Interviewer: The target is a PilZ domain-containing protein from an unclassified Mesorhizobium.

Target sequence: MPEGAETRRDHRQRVLKRATIIISITSSEISCTMRNQHAGGAELKLPAETRIPTEFLLYVPVDGVAYRSVVRWRKNEKVGIQFTGVEPKPRLHYG

Starting binder: GLRITDVEVNEEYNIFFADAVDENGREFEFTLDIDINKDGTYTPYFADVDASDMSDEEALGFDVDDFAGTKEELAEYIAEKVEAKLA

In silico complex, binder last:
């Protein structure tokens, strides 16, 4: 464990959080797993065939917030995202 | 041991990808966050490892430190690190 030098880069941590990609409140919700989170982003895991937009809202129930997210890269089942903002828990039309 | 079968770098977002296979045909995917040094070598700082039969709970994610090397050297380095963690 390096001492003192890596606060911003050491904020990455192995997590295992359920998450929901929300394209709009009235349309698609896509389940995925969020891992390897840091202050500015995370990695998502979802089936390689699942199409997702470049920008979306990522609801993470255990965090109690939704992250405005932009896709930076995708390799098979892994998607690297950047957080561009944080919003409160999204309002669902029927739930 | 792990044999590297493919290596790819996304220099736009500083991500290093490598694929590997073990003696039993188990396939591994390595995804590393990297910095690109002035001399063109790569310094990883986080590694994410999946294998064809790993669940999310079994997949590895860990800090990587104190390395700089070429694309090929980094691929061999991470393969050795993963072998050690799986031992």
């Amino acid at each position: 464990m390096p001492e003192g030098a890596e606060t911003r880069r050491d904020h990455r941590q192995r997590v295992l959080k359920r998450a929901t990609i929300i394209i709009s409140i009235t349309s698609s919700e896509i389940s995925c797993t969020m891992r390897n989170q840091h202050a500015g982003g995370a990695e998502l895991k979802l089936p390689a065939e699942t199409r997702i937009p470049t920008e979306f809202l990522l609801y993470v129930p255990v965090d109690g917030v939704a992250y405005r997210s932009v896709v930076r890269w995708r390799k098979n089942e892994k998607v690297g995202i950047q957080f561009t903002g944080v919003e409160p828990k999204p309002r669902l039309h029927y739930g | 041991g792990l044999r590297i079968t493919d290596v790819e770098v996304n220099e736009e977002y500083n991500i290093f990808f490598a694929d590997a296979v073990d003696e039993n045909g188990r396939e591994f995917e390595f995804t590393l966050d990297i910095d690109i040094n002035k001399d063109g070598t790569y310094t990883p700082y986080f590694a994410d490892v999946d294998a064809s039969d790993m669940s999310d709970e079994e997949a590895l994610g860990f800090d990587v430190d104190d390395f700089a090397g070429t694309k090929e050297e980094l691929a061999e380095y991470i393969a050795e690190k993963v072998e050690a963690k799986l031992a």

All structures and outcomes here are computed predictions, not measurements.

What happens with Phe46 to Tyr and Asp48 to Ser in the binder's fourth strand?

Designer: The modelled interaction gets stronger, and this design becomes the parent. Tyr46 keeps the ring against the target's Arg12 and Asn36. Asp48 had salt bridges to target Arg14, Arg35 and Lys78, but sat near the negative Glu43. Ser48 hydrogen bonds to Glu43 and Lys78 instead. Relieving that repulsion may help, though neither mutation is tested alone.

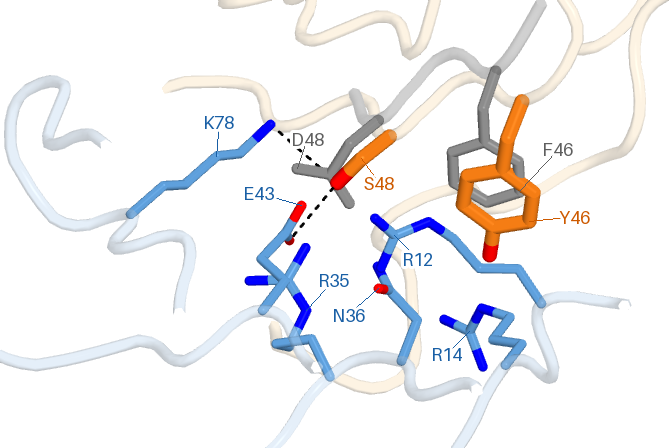
Phe46 to Tyr and Asp48 to Ser near target Arg12, Asn36, Glu43 and Lys78, with old side chains gray, new ones orange and target residues blue. Here and below, any dashes link polar atoms that lie close in one sampled model; the text counts only contacts that most of the models share.

Interviewer: What about Glu29 to Tyr, Val49 to Ile and Asp50 to Arg?

Designer: Predicted binding is sharply reduced. The binder shifts to another pose, with Tyr29 and Arg50 against target Val62 and Ile49 making no lasting contact. Glu29's hydrogen bond to target Asn76 goes, as do Asp50's salt bridges to Arg35, Lys45 and Lys78. That positive cluster probably repels arginine.

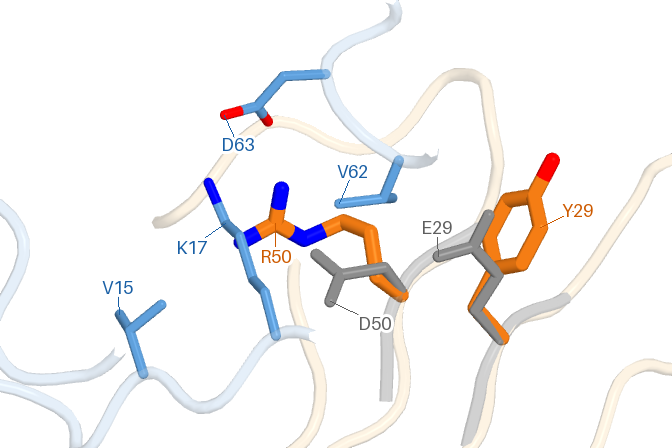
Asp50 to Arg and Glu29 to Tyr near target Lys17, Val62 and Asp63, with the parent overlaid on the new pose.

Interviewer: And Tyr13 to Phe, Asp35 to Leu and Asn37 to Arg?

Designer: That design is a poorer predicted binder. Phe13 still rests on the target's Arg72, and Arg37 finds no steady partner. Leucine cannot replace Asp35's salt bridge to target Arg9, which may account for the loss.

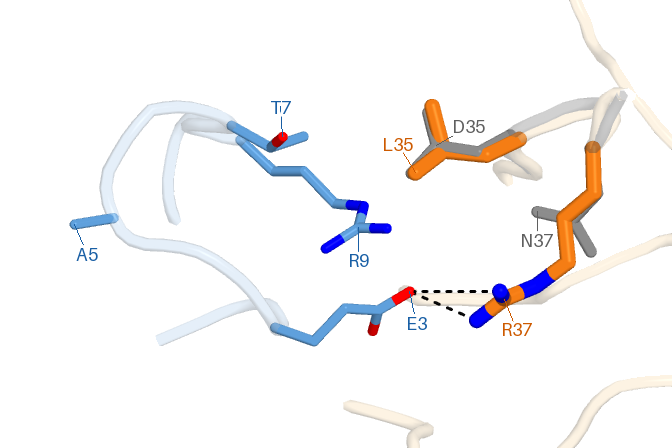
Asp35 to Leu and Asn37 to Arg near target Ala5 and Arg9.

Interviewer: How do Ile15 to Glu and Tyr46 to His fare?

Designer: They are predicted to impair binding severely, leaving no reliable placement on the target. Ile15 lay against target Trp73, a greasy contact ill suited to a charge. Histidine also offers the target's Arg12 and Asn36 a smaller ring. Either could matter.

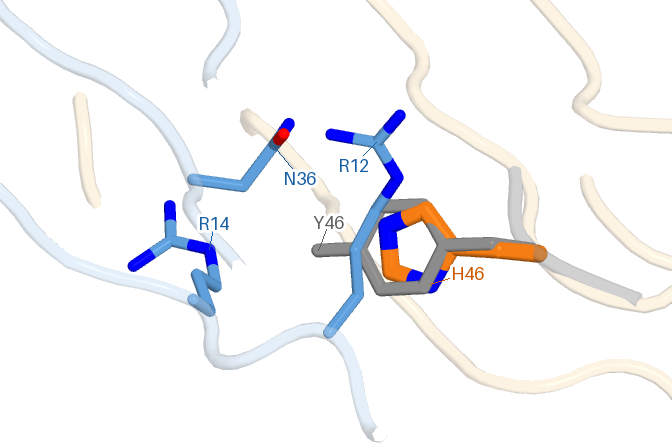
Tyr46 to His, overlaid on the parent's pose, near target Arg12, Arg14 and Asn36.

Interviewer: What comes of Glu29 to Lys and Ala59 to Trp?

Designer: The modelled interaction gets much weaker. Lys29 only grazes target Asn76, losing the hydrogen bond. Trp59, in a loop, adds packing on target Arg14, Arg35 and Asn36, but the binder's Asp56 loses its bonds to Arg14 and Arg35, and Ser48 its backbone bond to Lys78. The bulky ring may disturb its neighbours.

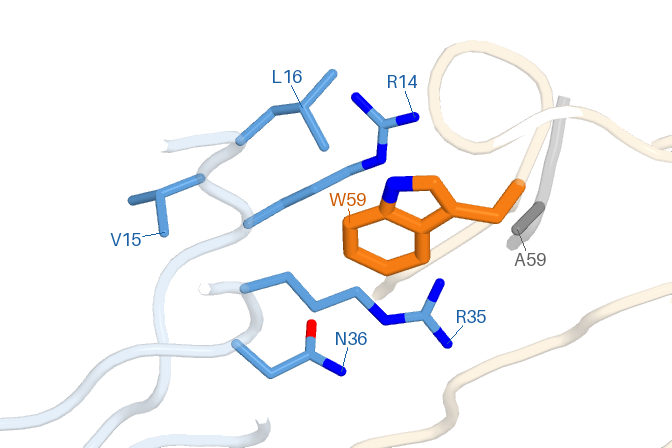
Ala59 to Trp near target Arg14, Arg35 and Asn36.

Interviewer: Take Tyr45 to Arg, Val49 to Glu and Ala59 to Pro.

Designer: The design is far inferior by the score, and its position is uncertain. Tyr45 contacted target Arg9, which another arginine could repel. Val49 hardly reached the target, so glutamate might instead unsettle the binder's strand. Proline may distort the loop where Ala59 made a backbone hydrogen bond to target Arg14.

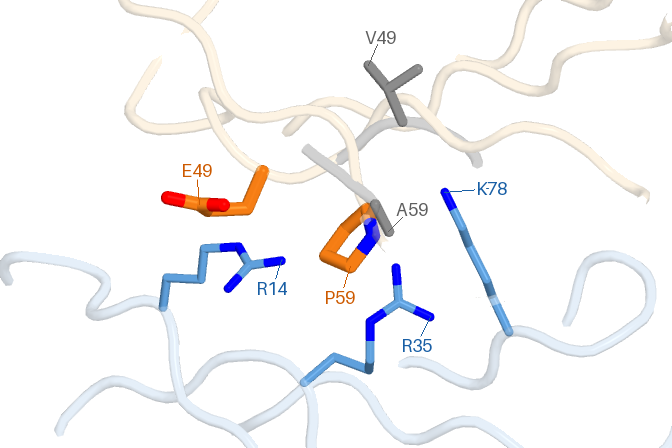
Ala59 to Pro and Val49 to Glu, overlaid on the parent's pose, near target Arg14, Arg35 and Lys78.

Interviewer: What about Tyr46 to Lys with Asp56 to Tyr?

Designer: Predicted binding is greatly reduced, and no convincing complex emerges. Lysine replaces the ring beside target Arg12 with a like charge, while tyrosine cannot make Asp56's salt bridges to target Arg35 and Lys45. Both plausibly suit this positive surface badly.

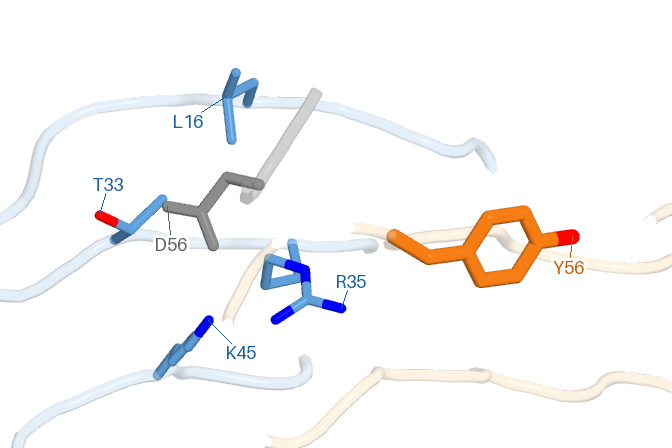
Asp56 to Tyr, overlaid on the parent's pose, near target Leu16, Arg35 and Lys45.

Interviewer: And Phe17 to Glu, Thr31 to Asp and Ser48 to Asp?

Designer: This is a much poorer predicted binder, without a dependable pose. Phe17 and Thr31 both packed against the target's Trp73, where acids are probably unwelcome. Asp48 restores a charge near target Glu43, but the starting binder tolerated that, so it is unlikely to be the whole cause.

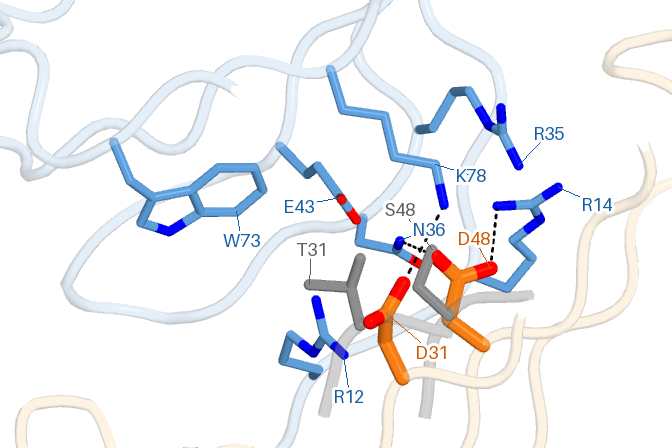
Ser48 to Asp and Thr31 to Asp near target Glu43, Trp73 and Lys78.

Interviewer: What do Gly61 to Gln and Glu80 to Ala do?

Designer: Predicted binding is improved, and both carry forward into a new parent. Gly61, in the fifth strand, merely brushed target Arg14. Glutamine lies against that arginine, and its amide hydrogen bonds to the target's Asn36 and Arg35 backbone. Helix position 80 has no steady contact either way, so Gln61 is the likelier contributor.

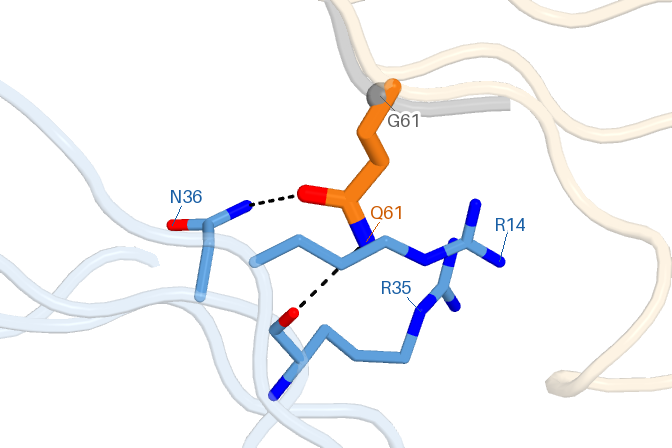
Gly61 to Gln near target Arg14, Arg35 and Asn36.

Interviewer: How about Asp33 to Tyr, Tyr45 to Asp and Lys85 to Arg?

Designer: Predicted binding is essentially unchanged, so the parent stays. In the third strand, Tyr33 trades a salt bridge with target Arg12 for packing on Trp73 and a hydrogen bond to Glu43, while still touching Arg12. Position 45 loses target Arg9, and Arg85 has no partner. Gains and losses elsewhere may cancel too.

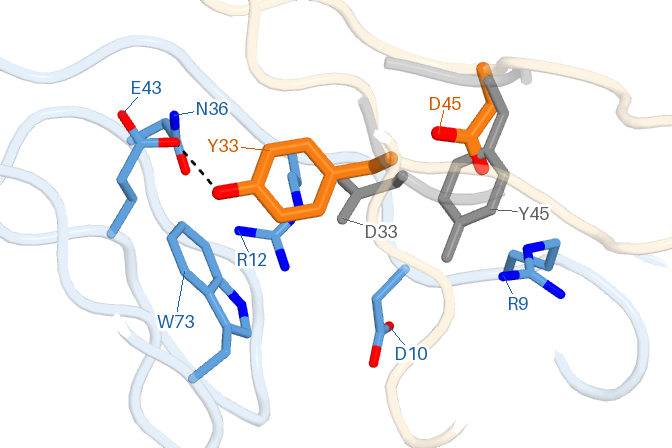
Asp33 to Tyr and Tyr45 to Asp near target Arg9, Arg12, Glu43 and Trp73.

Interviewer: And Phe17 to Leu with Asp63 to Glu?

Designer: The modelled interaction becomes far weaker. Leu17 still touches the target's Trp73 and Lys75, and position 63 loses only a faint touch on His11 and Arg12. An aromatic ring may fit better at 17, but the contacts don't explain so large a drop.

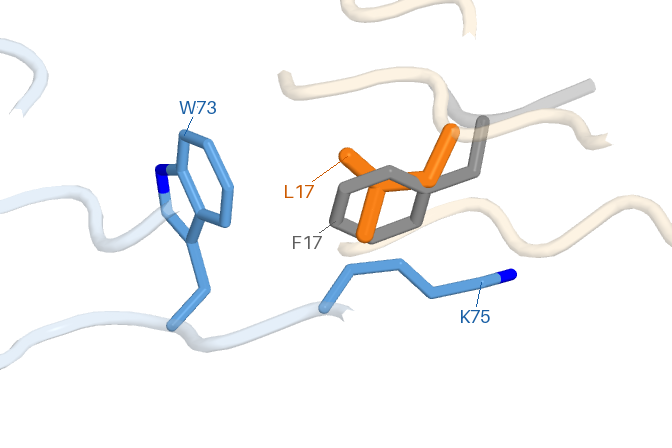
Phe17 to Leu near target Trp73 and Lys75.

Interviewer: What follows from Asp50 to Trp and Asp56 to Ile?

Designer: They are predicted to impair binding heavily, and the binder has no trustworthy placement. Between them, these aspartates paired with the target's Arg35, Lys45 and Lys78. Hydrophobic replacements presumably leave those charges unsatisfied.

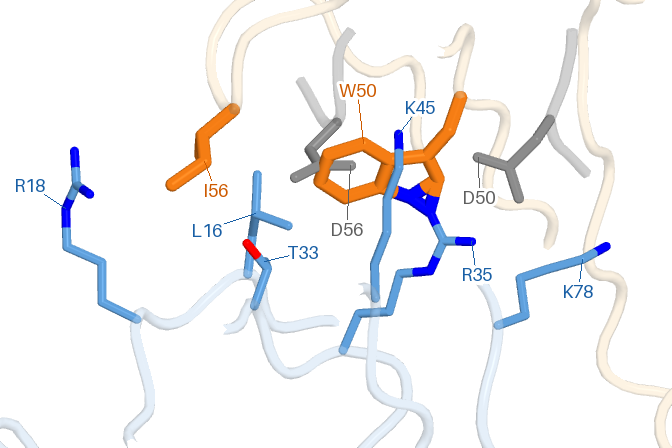
Asp50 to Trp and Asp56 to Ile near target Arg35, Lys45 and Lys78.

Interviewer: What about Tyr46 to Gln and Glu57 to Asn?

Designer: By the score, that design is markedly inferior. Gln46 reaches the target's His11 and Arg12 but leaves Asn36. The shorter Asn57 loses a backbone bond to target Arg14 and most contact with Leu16. The binder's Ser48 also loses its bond to Glu43, suggesting that the disturbance spreads.

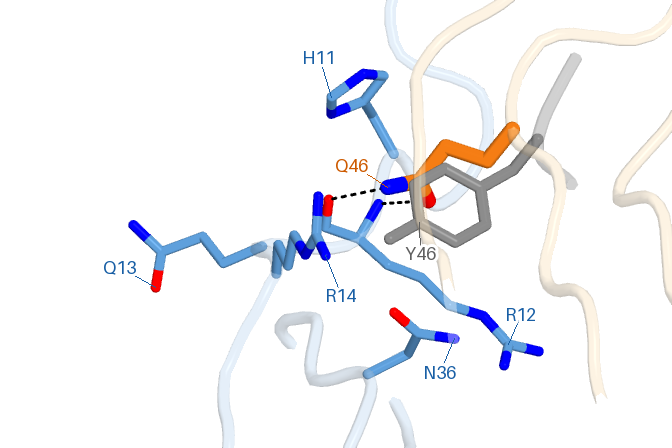
Tyr46 to Gln near target His11, Arg12 and Asn36.

Interviewer: And Gly1 to His together with Asp33 to Tyr and Tyr45 to Asp?

Designer: This is a better predicted binder and becomes the parent. Tyr33 again contacts target Arg12, Trp73 and Glu43, while Asp45 leaves Arg9. As before, the binder's Glu29 gains a salt bridge to Lys78 and Tyr46 bonds to the Arg14 backbone, while Thr31 and Ser48 lose bonds to Lys78. His1 has no steady contact, so the contacts don't explain why this outperforms the version with Arg85.

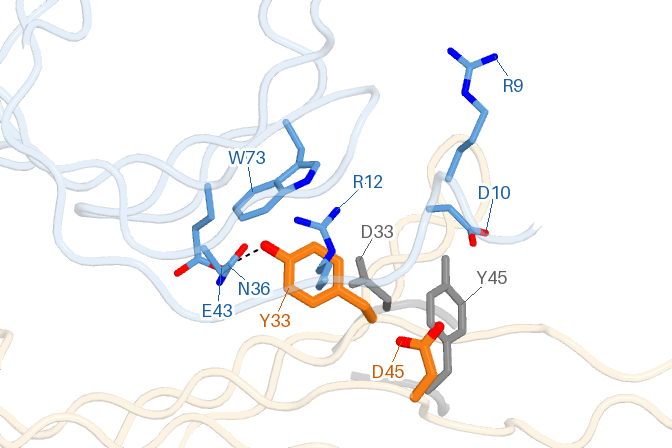
Asp33 to Tyr and Tyr45 to Asp beside target Arg9, Arg12, Glu43 and Trp73.

Interviewer: How do Asp56 to Glu and Glu57 to Asp fare?

Designer: Predicted binding is strongly reduced. The longer Glu56 touches target Thr33 and Lys45 but forms neither of the old salt bridges, to Arg35 and Lys45. Asp57 takes over the backbone bond to target Arg14, and both residues leave Leu16. The charges are the same, so length seems to matter in this loop.

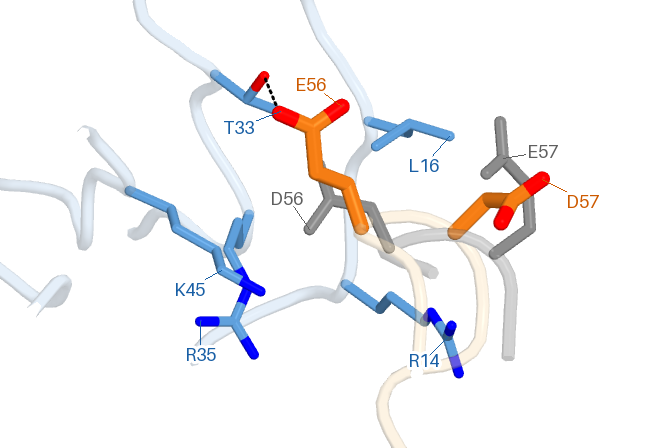
Asp56 to Glu and Glu57 to Asp near target Arg14, Leu16, Thr33, Arg35 and Lys45.

Interviewer: What about Glu72 to Gln, Lys81 to Leu and Lys85 to Arg?

Designer: The modelled interaction stays about the same, and the parent is kept. All three lie in the binder's helix, with no steady target contact before or after.

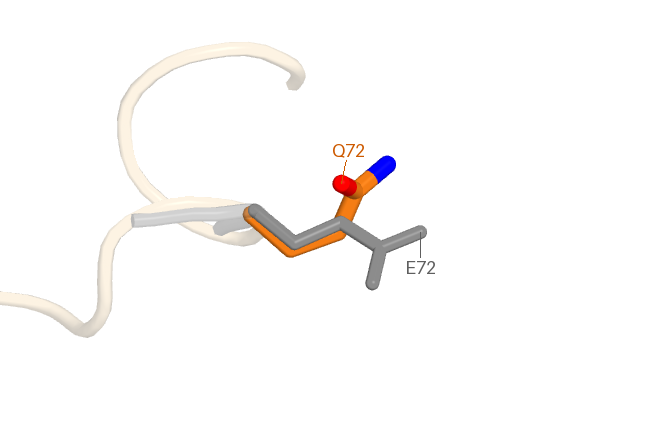
Glu72 to Gln, with no target residue near enough to draw.

Interviewer: And Ser52 to Asn with Glu72 to Gln?

Designer: Predicted binding is again effectively unchanged, so neither is kept. Loop position 52, like 72, engages the target with neither side chain.

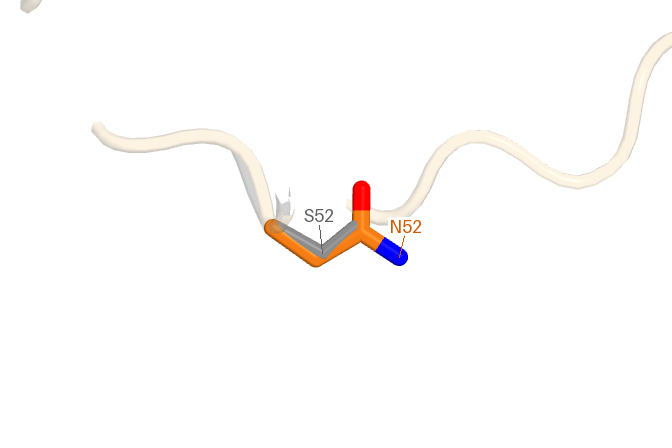
Ser52 to Asn, with no target residue within drawing range.

Interviewer: Which design is best overall?

Designer: The current parent, carrying Gly1 to His, Asp33 to Tyr, Tyr45 to Asp, Phe46 to Tyr, Asp48 to Ser, Gly61 to Gln and Glu80 to Ala. It is a far better predicted binder than the start, with a confidently modelled interface.

Final sequence: HLRITDVEVNEEYNIFFADAVDENGREFEFTLYIDINKDGTYTPDYASVDASDMSDEEALQFDVDDFAGTKEELAEYIAAKVEAKLA

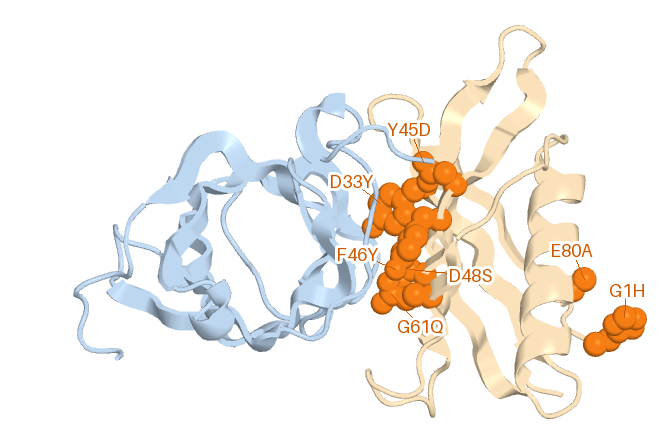
The whole final complex, with the target pale blue, the binder pale orange and side chains changed from the start as orange spheres.

Interviewer: What does this target want from a binder?

Designer: Since the mutations came in groups, single positions are inferences. The predictions favor aspartates at binder positions 50 and 56, facing the target's Arg35, Lys45 and Lys78, with Glu29 by Asn76 and Lys78 and Glu57 against Leu16. Around target Trp73 they favor uncharged packing from Ile15, Phe17, Thr31 and Tyr33, and against Arg12 and Asn36, an aromatic ring like Tyr46. Neutral hydrogen bonders suit position 48, beside target Glu43, and position 61, beside Asn36.

They disfavor positive or hydrophobic replacements for the key aspartates, acids against Trp73, tryptophan or proline at 59, and swapping the acids at 56 and 57. Even on this positive surface, they favor negative charge only where it fits its neighbours and reaches a partner.